# Changing a Nanobody Against the UPF0235 Protein E6J61_01705

The target is UPF0235 protein E6J61_01705 from a Deltaproteobacteria bacterium: MGNDLELRIRAQPGARQTEVNGLHGELLKIRVRARAIEGAANEALLEFLADELQVPRGRCELVSGEKHREKRILVREAPRAHCESVLARWAAQGRTSS

The starting nanobody, numbered sequentially along its chain: QVQLQESGGGLVQTGGSLRLSCKASGRTFIIATMAWSRQAPGKQREFVASIKRRDGKTYYSGSVKGRFTVSRDNAKETVYLQMNDLKPEDSAVYYCAARLFGLTWPSGGNYDYWGRGTQVTVSS

Co-folded model of the target and the binder:
Amino acid sequence: MGNDLELRIRAQPGARQTEVNGLHGELLKIRVRARAIEGAANEALLEFLADELQVPRGRCELVSGEKHREKRILVREAPRAHCESVLARWAAQGRTSS
Amino acid sequence: QVQLQESGGGLVQTGGSLRLSCKASGRTFIIATMAWSRQAPGKQREFVASIKRRDGKTYYSGSVKGRFTVSRDNAKETVYLQMNDLKPEDSAVYYCAARLFGLTWPSGGNYDYWGRGTQVTVSS
């Protein structure tokens, strides 16, 4: 469908809170509240993204990178205007903090 | 939301030159990469050139390297494709495309937004 979204993420474990922390190349760099890059870290990442994008958690699926820092996440039926607004906020935060 | 508008296509003789423009509007600061692709009748769309918005790095397909130059004017939110030493096999509809930071809409392939295209025809 034209409303499915793929996020390309570089996860950084060991954070106190899960948050977007700029860009790594063209990937979104996300610090994750967990010690490892699998298991609890993946769930924390998916819950964070669902909340930020205001979509049900069940629409978010990790499609690659279960045990790797570089992850691809599919979000089904994502509201395009809202999701791009969230991306704009994340990108603007990176510019002001540099 | 991003809108892309190409201009500058036309008819040119072999060996000639054309300069294409692509103006981006809307939320342009979420664009990571602007690109040119082309599609000839009966063929698949193919990559031509791209330029990164932040650092200006450029990339070219082998078939156009040395003949085409992609450049940018960030103040005008415009990307250009200078096409020199044109050949009949360069005839195609040329599309401007944009890839966003950190996300992709998979129905659009490698790029999230596409222009409507501009026709380039190179006569022998």
């Amino acid at each position: 469908m034209g409303n499915d979204l793929e996020l390309r993420i570089r996860a950084q474990p060991g954070a106190r809170q899960t948050e977007v922390n700029g860009l790594h190349g063209e990937l979104l760099k996300i610090r994750v509240r967990a010690r490892a890059i699998e298991g609890a870290a993946n769930e924390a990442l998916l819950e964070f993204l669902a909340d930020e994008l205001q979509v049900p958690r069940g629409r978010c699926e990790l499609v690659s990178g279960e045990k790797h820092r570089e992850k691809r996440i599919l979000v089904r039926e994502a509201p395009r205007a809202h999701c791009e607004s969230v991306l704009a906020r994340w990108a603007a935060q990176g510019r002001t903090s540099s | 939301q991003v809108q892309l508008q190409e201009s500058g296509g036309g008819l040119v003789q072999t060996g000639g030159s054309l300069r294409l423009s692509c103006k981006a509007s809307g939320r342009t600061f979420i664009i990571a990469t602007m690109a040119w692709s082309r599609q000839a009748p009966g063929k698949q769309r193919e990559f031509v050139a791209s330029i990164k918005r932040r650092d200006g790095k450029t990339y070219y397909s082998g078939s156009v390297k040395g003949r085409f130059t992609v450049s940018r004017d960030n103040a005008k939110e415009t990307v250009y494709l200078q096409m020199n030493d044109l050949k009949p096999e360069d005839s195609a509809v040329y599309y401007c495309a944009a890839r966003l930071f950190g996300l992709t809409w998979p129905s659009g392939g490698n790029y999230d937004y596409w222009g409507r295209g501009t026709q380039v025809t190179v006569s022998s």

Nobody measured binding here: the structures, and every effect described, are the output of a structure prediction model.

## Ala32→His, Thr33→Tyr and Tyr113→Trp

The first variant carried two substitutions in CDR1, Ala32→His and Thr33→Tyr, and one in CDR3, Tyr113→Trp. It came out behind the starting design in the prediction, so that design remained the current lead. In the lead, Ala32 packed against the target's Glu26 and Thr33 hydrogen-bonded to it, while Tyr113 packed on Glu84 and hydrogen-bonded to it. The model did not settle on a placement for the variant, so its new contacts can't be described. One possible reason is size: His is much bulkier than Ala, and may have crowded the spot beside Glu26.

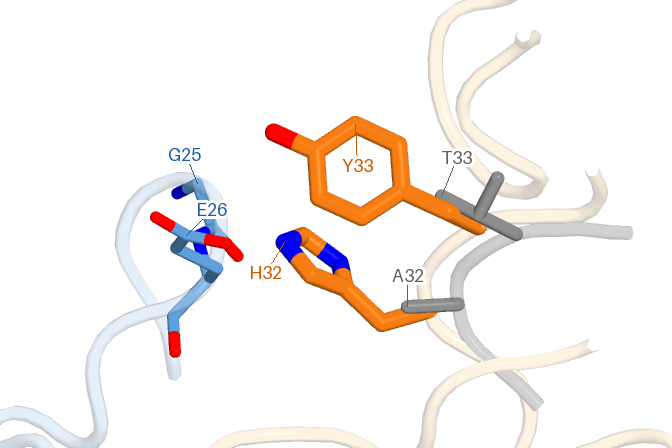
Ala32→His and Thr33→Tyr near the target's Gly25 and Glu26, with the old side chains in gray, the new ones in orange and the target's residues in blue. Each close-up shows one of several predicted models, with close polar atoms joined by dashes; the discussion ignores those that don't recur across predictions.

## Arg27→Ile, Leu103→Val and Pro106→Lys

Next came Arg27→Ile in CDR1, with Leu103→Val and Pro106→Lys in CDR3. This variant ranked worse than the current lead, and none of its changes was kept. Arg27 had packed on the target's Ser85, Pro106 on Leu5, and Leu103 on a greasy group made of Leu5, Leu7 and Leu87. No reliable arrangement emerged for the replacements. Val is smaller than Leu, so it may have covered less of that nonpolar surface, though the three changes can't be separated.

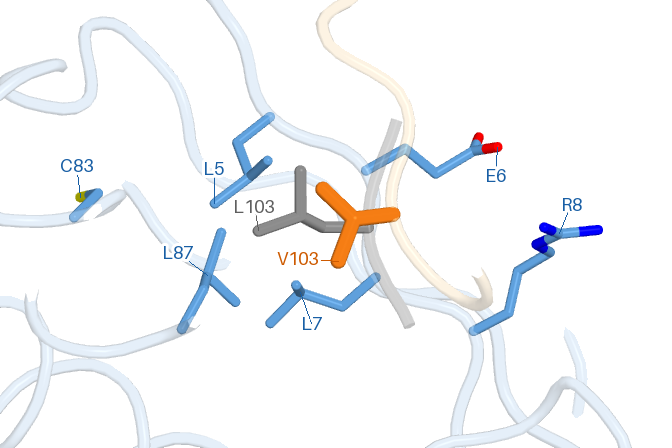
Leu103→Val, with the target's Leu5, Glu6, Leu7, Arg8, Cys83 and Leu87.

## Ala32→Thr, Asp112→Asn and Tyr113→Thr

Here Ala32 became Thr, and late in CDR3 Asp112 became Asn and Tyr113 became Thr. The modelled interaction got weaker, and the lead stood unchanged. Ala32 had sat against the target's Glu26. Asp112 had reached Arg80 through its backbone, not its side chain, and Tyr113 had both packed on and hydrogen-bonded to Glu84. The variant's own interface was left unresolved. Thr113 kept a hydroxyl but lost the aromatic ring, which may have cost packing against Glu84.

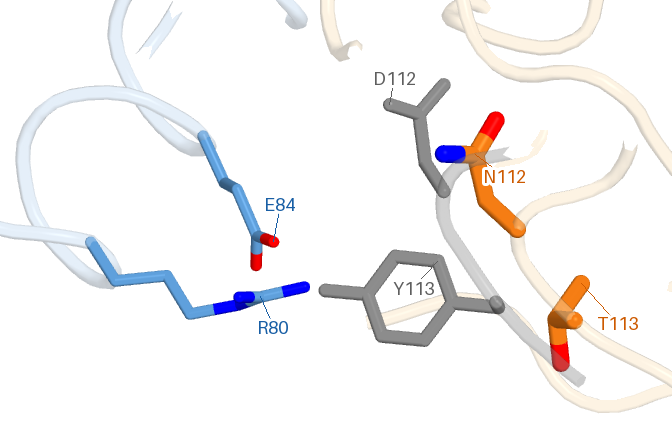
Tyr113→Thr and Asp112→Asn beside the target's Arg80 and Glu84.

## Arg99→His, Trp105→Tyr and Pro106→Gly

This variant changed CDR3 alone: Arg99→His, Trp105→Tyr and Pro106→Gly. It was predicted to destabilize the complex relative to the lead, and was set aside. Trp105 had the broadest reach in the interface, packing on the target's Asn3, Asp4, Leu5, Ala78, Arg80 and Cys83 and hydrogen-bonding to Glu84. Arg99 formed a salt bridge with Glu26 while lying close to the like-charged Arg8, and Pro106 packed on Leu5. The prediction was too uncertain to show what replaced these contacts. Tyr is aromatic too, but smaller than Trp, and perhaps could not cover so wide a patch.

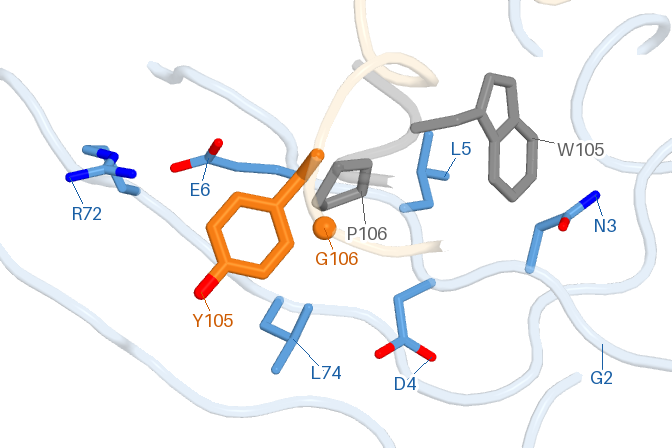
Trp105→Tyr and Pro106→Gly, with the target's Gly2, Asn3, Asp4, Leu5, Glu6, Arg72 and Leu74.

## Arg99→Glu, Gly102→Trp and Thr104→Asp

CDR3 changed again, with Arg99→Glu, Gly102→Trp and Thr104→Asp. The result was expected to reduce affinity, and the starting design was still the lead. Gly102 had paired backbone to backbone with the target's Arg8 and Glu26. Thr104 had paired the same way with Glu6 and had also hydrogen-bonded to Arg8. With the variant's binding mode unclear, we can only infer. Glu99 put a negative charge where a positive one had faced Glu26, so repulsion is a fair suspicion.

## Leu100→Ile, Pro106→Ile and Tyr113→Ile

Three CDR3 positions all became isoleucine: Leu100, Pro106 and Tyr113. The variant ranked worse than the lead, which stayed as it was. Leu100 had packed on the target's Glu84 and Leu87, Pro106 on Leu5, and Tyr113 on Glu84 with a hydrogen bond. The model offered no dependable view of the new side chains. Ile113 has no polar group with which to replace the Tyr113 hydrogen bond, a likely part of the loss. The contacts don't say whether the other two mattered.

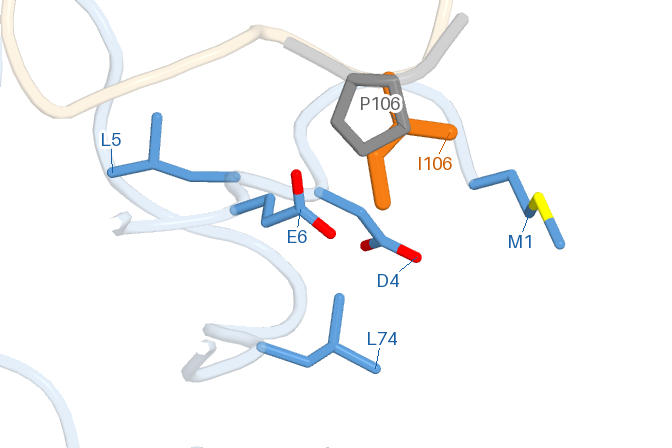
Pro106→Ile, with the target's Met1, Asp4, Leu5, Glu6 and Leu74.

## Phe29→Ile and Thr33→Arg

Now two CDR1 substitutions came together, Phe29→Ile and Thr33→Arg. This variant came out ahead in the prediction and became the current lead, so both were carried forward. Phe29 had packed only on the target's Ala88; Ile29 packed on Ala88, Ala91, Ala92 and Arg95. Thr33's hydrogen bond to Glu26 gave way to a salt bridge from Arg33. Nearby, Arg27 gained packing on Ala88 and Ile30 on Glu84, while Lys52 lost its own salt bridge with Glu26. Opposite charges plausibly favored Arg33, but the pair was never split, so neither change can claim the gain.

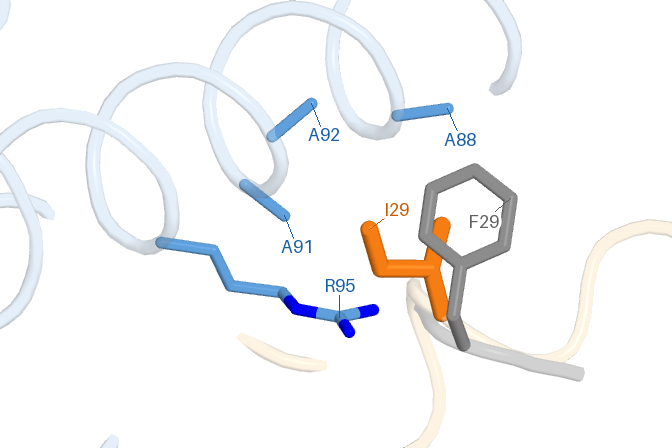
Phe29→Ile against the target's Ala88, Ala91, Ala92 and Arg95.

## Arg33→Tyr, Lys52→Tyr and Phe101→Ile

From that new lead, this variant combined Arg33→Tyr in CDR1, Lys52→Tyr in CDR2 and Phe101→Ile in CDR3. It ranked worse, so Arg33, Lys52 and Phe101 all stayed. Tyr33 made only slight contact with the target's Glu26 in place of the salt bridge. Tyr52 did form a hydrogen bond to Glu26, where Lys52 had made little contact, and Ile101 still packed on Leu23 as Phe101 had. Ala32 lost its packing on Glu26, and Leu100 its packing on Leu87. The likeliest cost was the loss of positive charge facing Glu26.

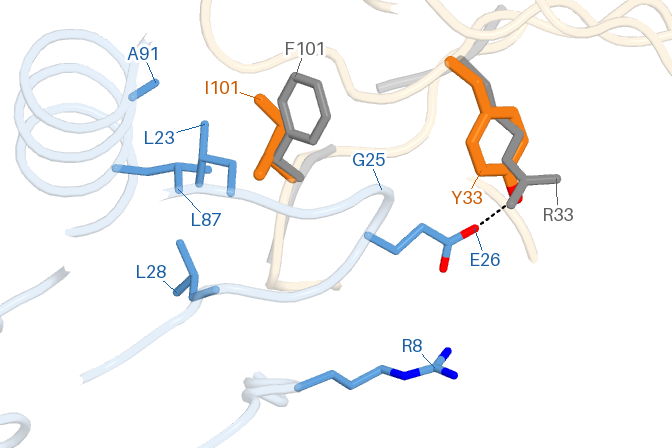
Phe101→Ile and Arg33→Tyr, with the target's Arg8, Leu23, Gly25, Glu26, Leu28, Leu87 and Ala91.

## Phe101→Tyr, Leu103→Asn and Tyr113→Phe

This CDR3 variant carried Phe101→Tyr, Leu103→Asn and Tyr113→Phe. It fell far behind the lead in the prediction, and nothing was carried over. Phe101 had packed on the target's Leu23. Leu103 had packed on Leu7 and Leu87, with a backbone hydrogen bond to Arg8, and Tyr113 had packed on and hydrogen-bonded to Glu84. The variant's contacts could not be read with any assurance. Asn103 set a polar side chain among leucines, a poor match on general grounds, but the company it kept leaves the blame undivided.

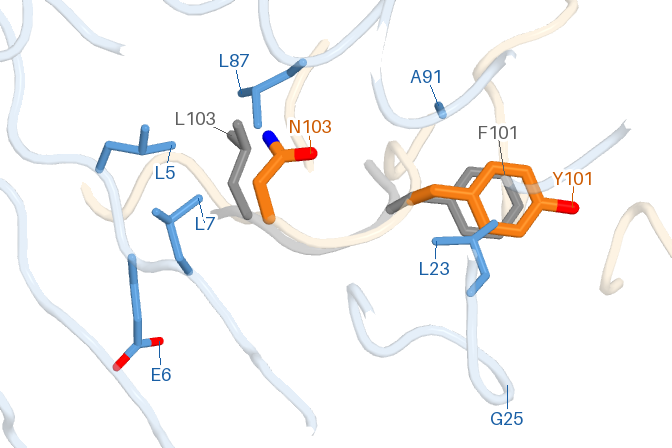
Phe101→Tyr and Leu103→Asn, with the target's Leu5, Glu6, Leu7, Leu23, Gly25, Leu87 and Ala91.

## Lys52→Arg, Phe101→Tyr and Thr104→Arg

Phe101→Tyr returned, this time beside Lys52→Arg in CDR2 and Thr104→Arg in CDR3. The variant was predicted to stabilize the complex, and all three substitutions entered the current lead. Arg52 packed on the target's Glu26, which Lys52 had hardly met. Tyr101 kept Leu23 and added Glu26. Arg104 kept the backbone pairing with Glu6 but gave up Thr104's hydrogen bond to Arg8. Elsewhere, Arg33 packed on Glu26 and Leu103 on Cys83; Arg99 no longer sat close to the like-charged Arg8, and Leu100 lost a backbone hydrogen bond to Arg8. Arg52 may have helped by being a larger positive side chain near Glu26, though the three were not tested apart.

## Ile29→Phe and Ser107→Tyr

One substitution here restored a starting residue, Ile29→Phe; the other, Ser107→Tyr, was new. Together they ranked far worse than the lead, so Ile29 and Ser107 remained. Phe29 still packed on the target's Ala88 and Ala92 but lost Ala91 and Arg95. Tyr107 gained a good deal: backbone pairing with Asp4, and packing on Asp4, Glu6 and Leu74. Arg99 regained a salt bridge with Glu26, and Arg104 packed on Glu6 but came close to Arg8. Ile30 lost Glu84, and Leu103 lost Cys83. The flat aromatic ring may suit the alanine surface less well than Ile, but these contacts don't account for so large a drop.

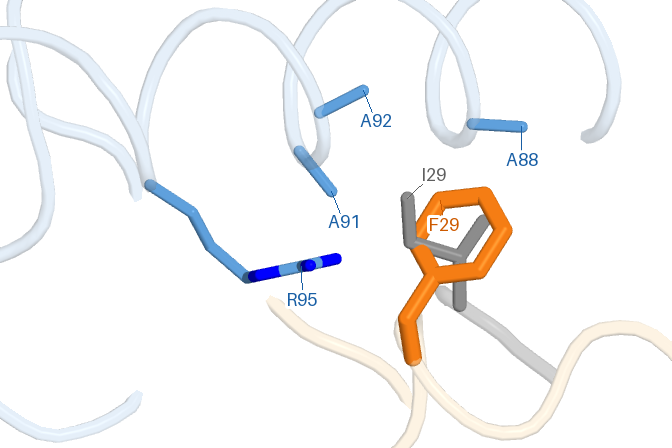
Ile29→Phe against the target's Ala88, Ala91, Ala92 and Arg95.

## Arg104→Pro and Tyr113→Ser

Two CDR3 positions changed, Arg104→Pro and Tyr113→Ser. The modelled interaction became much weaker, and the lead kept both original residues. Arg104 had paired backbone to backbone with the target's Glu6, and Tyr113 had packed on and hydrogen-bonded to Glu84. How the variant would sit remained unclear. Ser113, like Thr113 earlier, kept a hydroxyl without the ring, so lost packing on Glu84 is one plausible contributor.

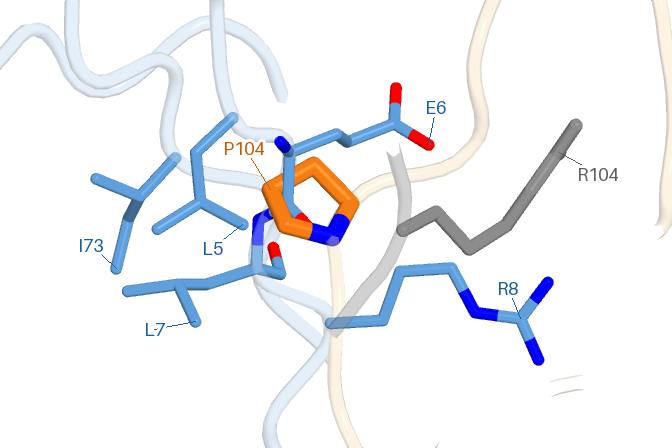
Arg104→Pro, the variant laid onto the earlier design's pose, with the target's Leu5, Glu6, Leu7, Arg8 and Ile73.

## Ile29→Thr, Arg104→Lys and Pro106→Thr

This variant joined Ile29→Thr in CDR1 to Arg104→Lys and Pro106→Thr in CDR3. It was expected to reduce affinity sharply, and the lead did not move. Thr29 held no lasting contact with the target, where Ile29 had covered Ala88, Ala91, Ala92 and Arg95. Lys104 preserved the backbone pairing with Glu6. Thr106 exchanged packing on Glu6 for packing on Asp4 and Leu5, plus backbone pairing with Asp4 and a side-chain hydrogen bond to that residue's backbone. Farther away, Arg33 lost packing on Glu26, Arg54 on Leu23 and Leu103 on Cys83, while Arg99 came near Arg8. Thr29, smaller and more polar than Ile, probably suited the nonpolar alanines poorly.

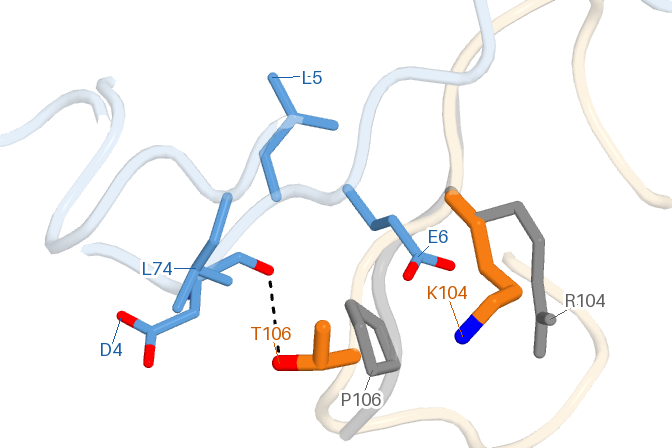
Pro106→Thr and Arg104→Lys, with the target's Asp4, Leu5, Glu6 and Leu74.

## Arg33→Asn, Arg52→Val and Arg104→Tyr

Three arginines were replaced at once: Arg33→Asn, Arg52→Val and Arg104→Tyr. The variant came out far behind in the prediction, and all three arginines stayed in the lead. Arg33 had packed on and salt-bridged to the target's Glu26, Arg52 had packed on the same residue, and Arg104 had paired with Glu6 through its backbone. No trustworthy geometry came back for the replacements. All three are uncharged, so weaker attraction to this acidic side of the target is a reasonable guess.

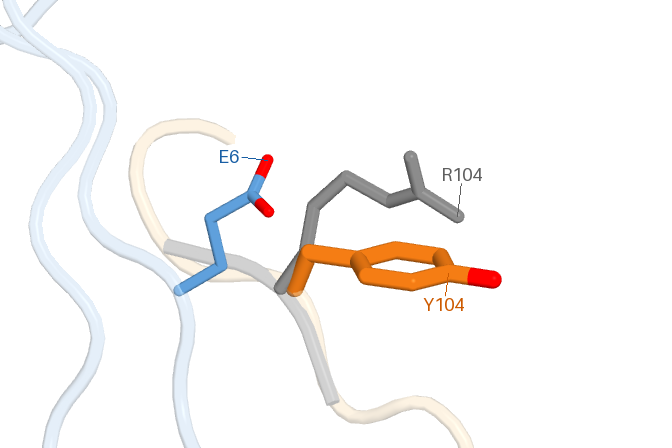
Arg104→Tyr beside the target's Glu6.

## Ile30→Ser, Gly102→Ala and Arg104→Ser

The next variant held Ile30→Ser in CDR1, with Gly102→Ala and Arg104→Ser in CDR3. It ranked far worse, and the lead was kept. Ser30 held on to the target's Leu87 but lost Glu84 and Ala88. Ala102 kept the backbone pairing with Arg8 and Glu26 and added packing on Leu28. Ser104 kept its pairing with Glu6 and gained a hydrogen bond to Arg8, as Leu100 and Leu103 did through their backbones. Against that, Arg99 drew near Arg8, Arg52 lost Glu26, Arg54 lost Leu23 and Leu103 lost Cys83. Ser30's small, polar side chain offers one explanation; new hydrogen bonds did not rescue the ranking.

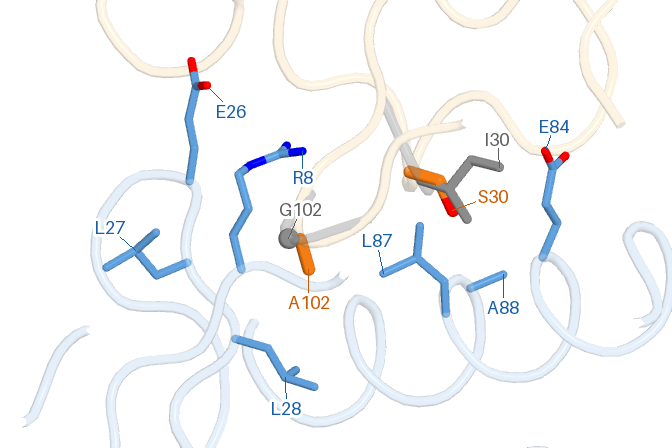
Gly102→Ala and Ile30→Ser, with the target's Arg8, Glu26, Leu27, Leu28, Glu84, Leu87 and Ala88.

## Ile30→Ser, Arg33→Ser and Arg104→Thr

Ile30→Ser appeared again, now with Arg33→Ser and with Arg104→Thr, which restored the starting residue. The complex was predicted to be strongly destabilized, so the lead was unchanged. At stake were Ile30's packing on the target's Glu84, Leu87 and Ala88, Arg33's packing and salt bridge with Glu26, and Arg104's backbone pairing with Glu6. The new interface stayed undefined. Ser33 carries no charge and so could not renew the salt bridge, which probably hurt.

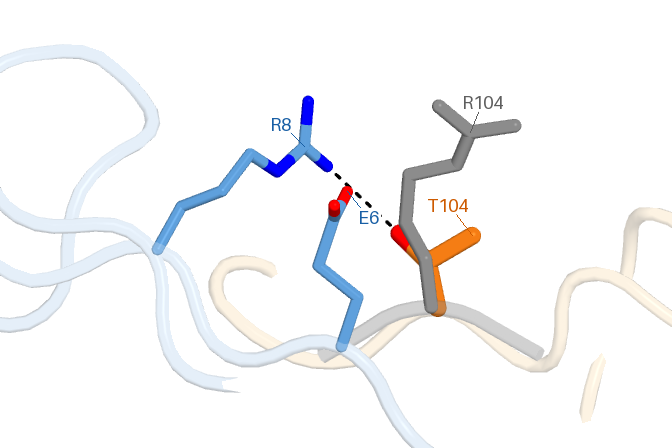
Arg104→Thr, with the target's Glu6 and Arg8.

## Arg53→Thr, Gly108→Asp and Asp112→Thr

This variant placed Arg53→Thr in CDR2 and Gly108→Asp and Asp112→Thr in CDR3. It ranked better and took over as the current lead, carrying all three forward. Position 53 had no lasting target contact before or after. Gly108 had none either, but Asp108 formed a salt bridge with the target's Arg80. Thr112 only grazed Arg80 and Glu84, giving up Asp112's backbone hydrogen bond to Arg80. Arg99 gained a salt bridge with Glu26 and Arg104 one with Glu6, while Ile30 lost packing on Glu84. The opposite charges of Asp108 and Arg80 fit the gain, though the three substitutions were not separated.

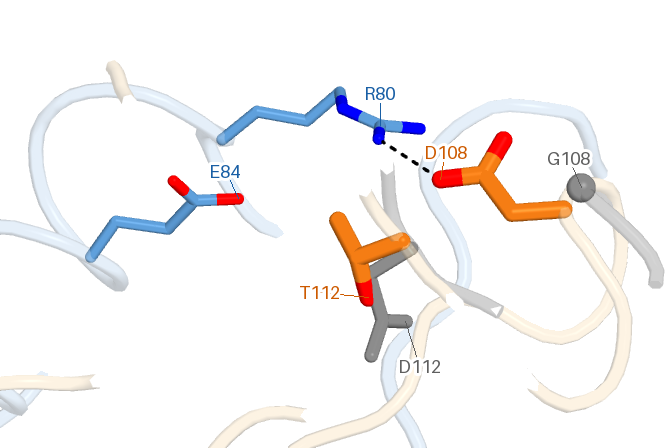
Asp112→Thr and Gly108→Asp beside the target's Arg80 and Glu84.

## Ile29→Met and Gly102→Leu

Two substitutions followed: Ile29→Met in CDR1 and Gly102→Leu in CDR3. The variant came out far behind, and the lead held. Ile29 had packed on the target's Ala88, Ala91, Ala92 and Arg95, and Gly102 had paired through its backbone with Arg8 and Glu26. The model left the variant's contacts unsettled. Leu is much larger than Gly and may have disturbed that close backbone pairing.

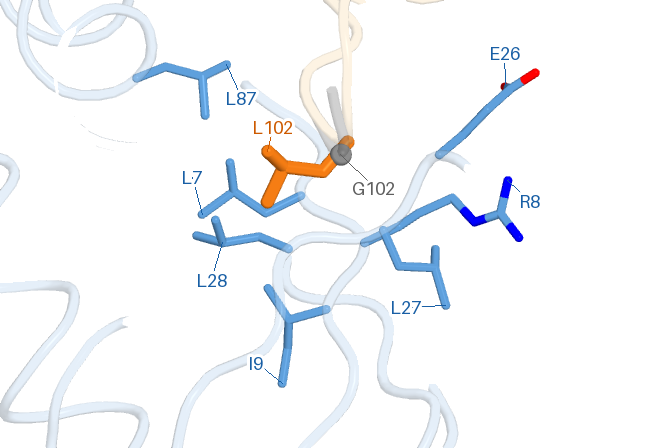
Gly102→Leu, with the target's Leu7, Arg8, Ile9, Glu26, Leu27, Leu28 and Leu87.

## Arg27→His, Arg54→Ser and Trp105→Glu

The last variant touched all three loops, with Arg27→His, Arg54→Ser and Trp105→Glu. The modelled interaction got far weaker, and none of the three was adopted. His27 barely met the target's Ala88, where Arg27 had packed on Ser85 and Ala88. Ser54 left Leu23 for a faint touch on Gly25. Glu105 formed a salt bridge with Arg80 but lost all of Trp105's packing and its hydrogen bond to Glu84. Ile29 gained a backbone hydrogen bond to Arg95 and Tyr101 packed on Leu28, yet Leu100 lost Glu84, Leu103 lost Cys83, and Arg104 traded its salt bridge with Glu6 for closeness to Arg8. One new charge pair probably could not repay the loss of so large an aromatic surface.

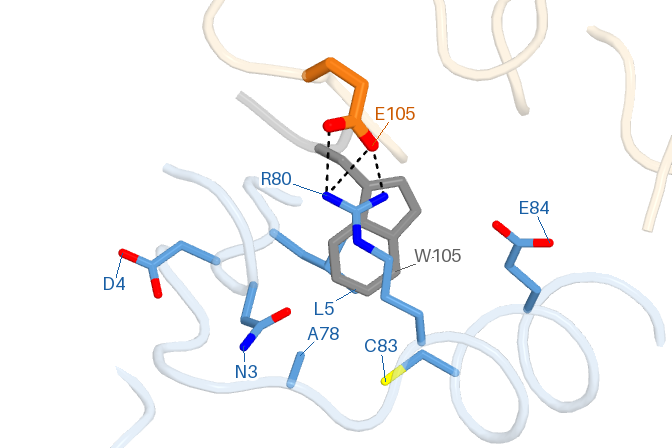
Trp105→Glu, with the target's Asn3, Asp4, Leu5, Ala78, Arg80, Cys83 and Glu84.

## The design that finished in front

The best design overall was the lead set by the Arg53→Thr, Gly108→Asp and Asp112→Thr variant. It also carries Phe29→Ile, Thr33→Arg, Lys52→Arg, Phe101→Tyr and Thr104→Arg, and was predicted to be far better than the start.

The final sequence: QVQLQESGGGLVQTGGSLRLSCKASGRTIIIARMAWSRQAPGKQREFVASIRTRDGKTYYSGSVKGRFTVSRDNAKETVYLQMNDLKPEDSAVYYCAARLYGLRWPSDGNYTYWGRGTQVTVSS

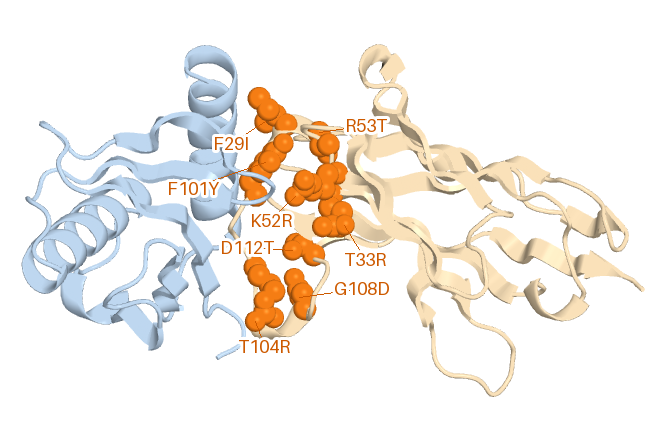
The whole final complex, with the target in pale blue, the binder in pale orange and the side chains that differ from the start as orange spheres.

## What this target wants from a binder

The predictions favor a nonpolar CDR1 edge against the target's Ala88, Ala91 and Ala92. Ile served best at position 29, where Phe, Thr and Met all sat in losing variants, and Ile30 twice lost out as Ser.

They also favor positive charge around the target's Glu26. Arg33 and Arg52 came in with gains, and variants that replaced them ranked worse. Arg99 is best left alone, since neither His nor Glu did well there. Tyr101 is less certain, having appeared in both a losing and a winning variant.

In CDR3, Trp105 is the broad anchor, and neither Tyr nor Glu stood in for it. Leu103 suits its nonpolar surroundings better than Val or Asn did. Gly102 is best kept small, as even Ala sat in a losing variant. Pro106 and Tyr113 outlasted every replacement tried, and the ring and hydroxyl of Tyr113 seem to matter together. Arg104 was favored over Pro, Lys, Tyr, Ser and Thr, so charge alone does not explain it. Asp108 offers a partner for the target's Arg80.

What to avoid, then, is polar or shrunken side chains on the nonpolar patches, lost positive charge near Glu26, and bulk at Gly102. Substitutions always arrived in company, so each of these lessons is a lean, not a proof, and all of them remain predictions until someone measures binding.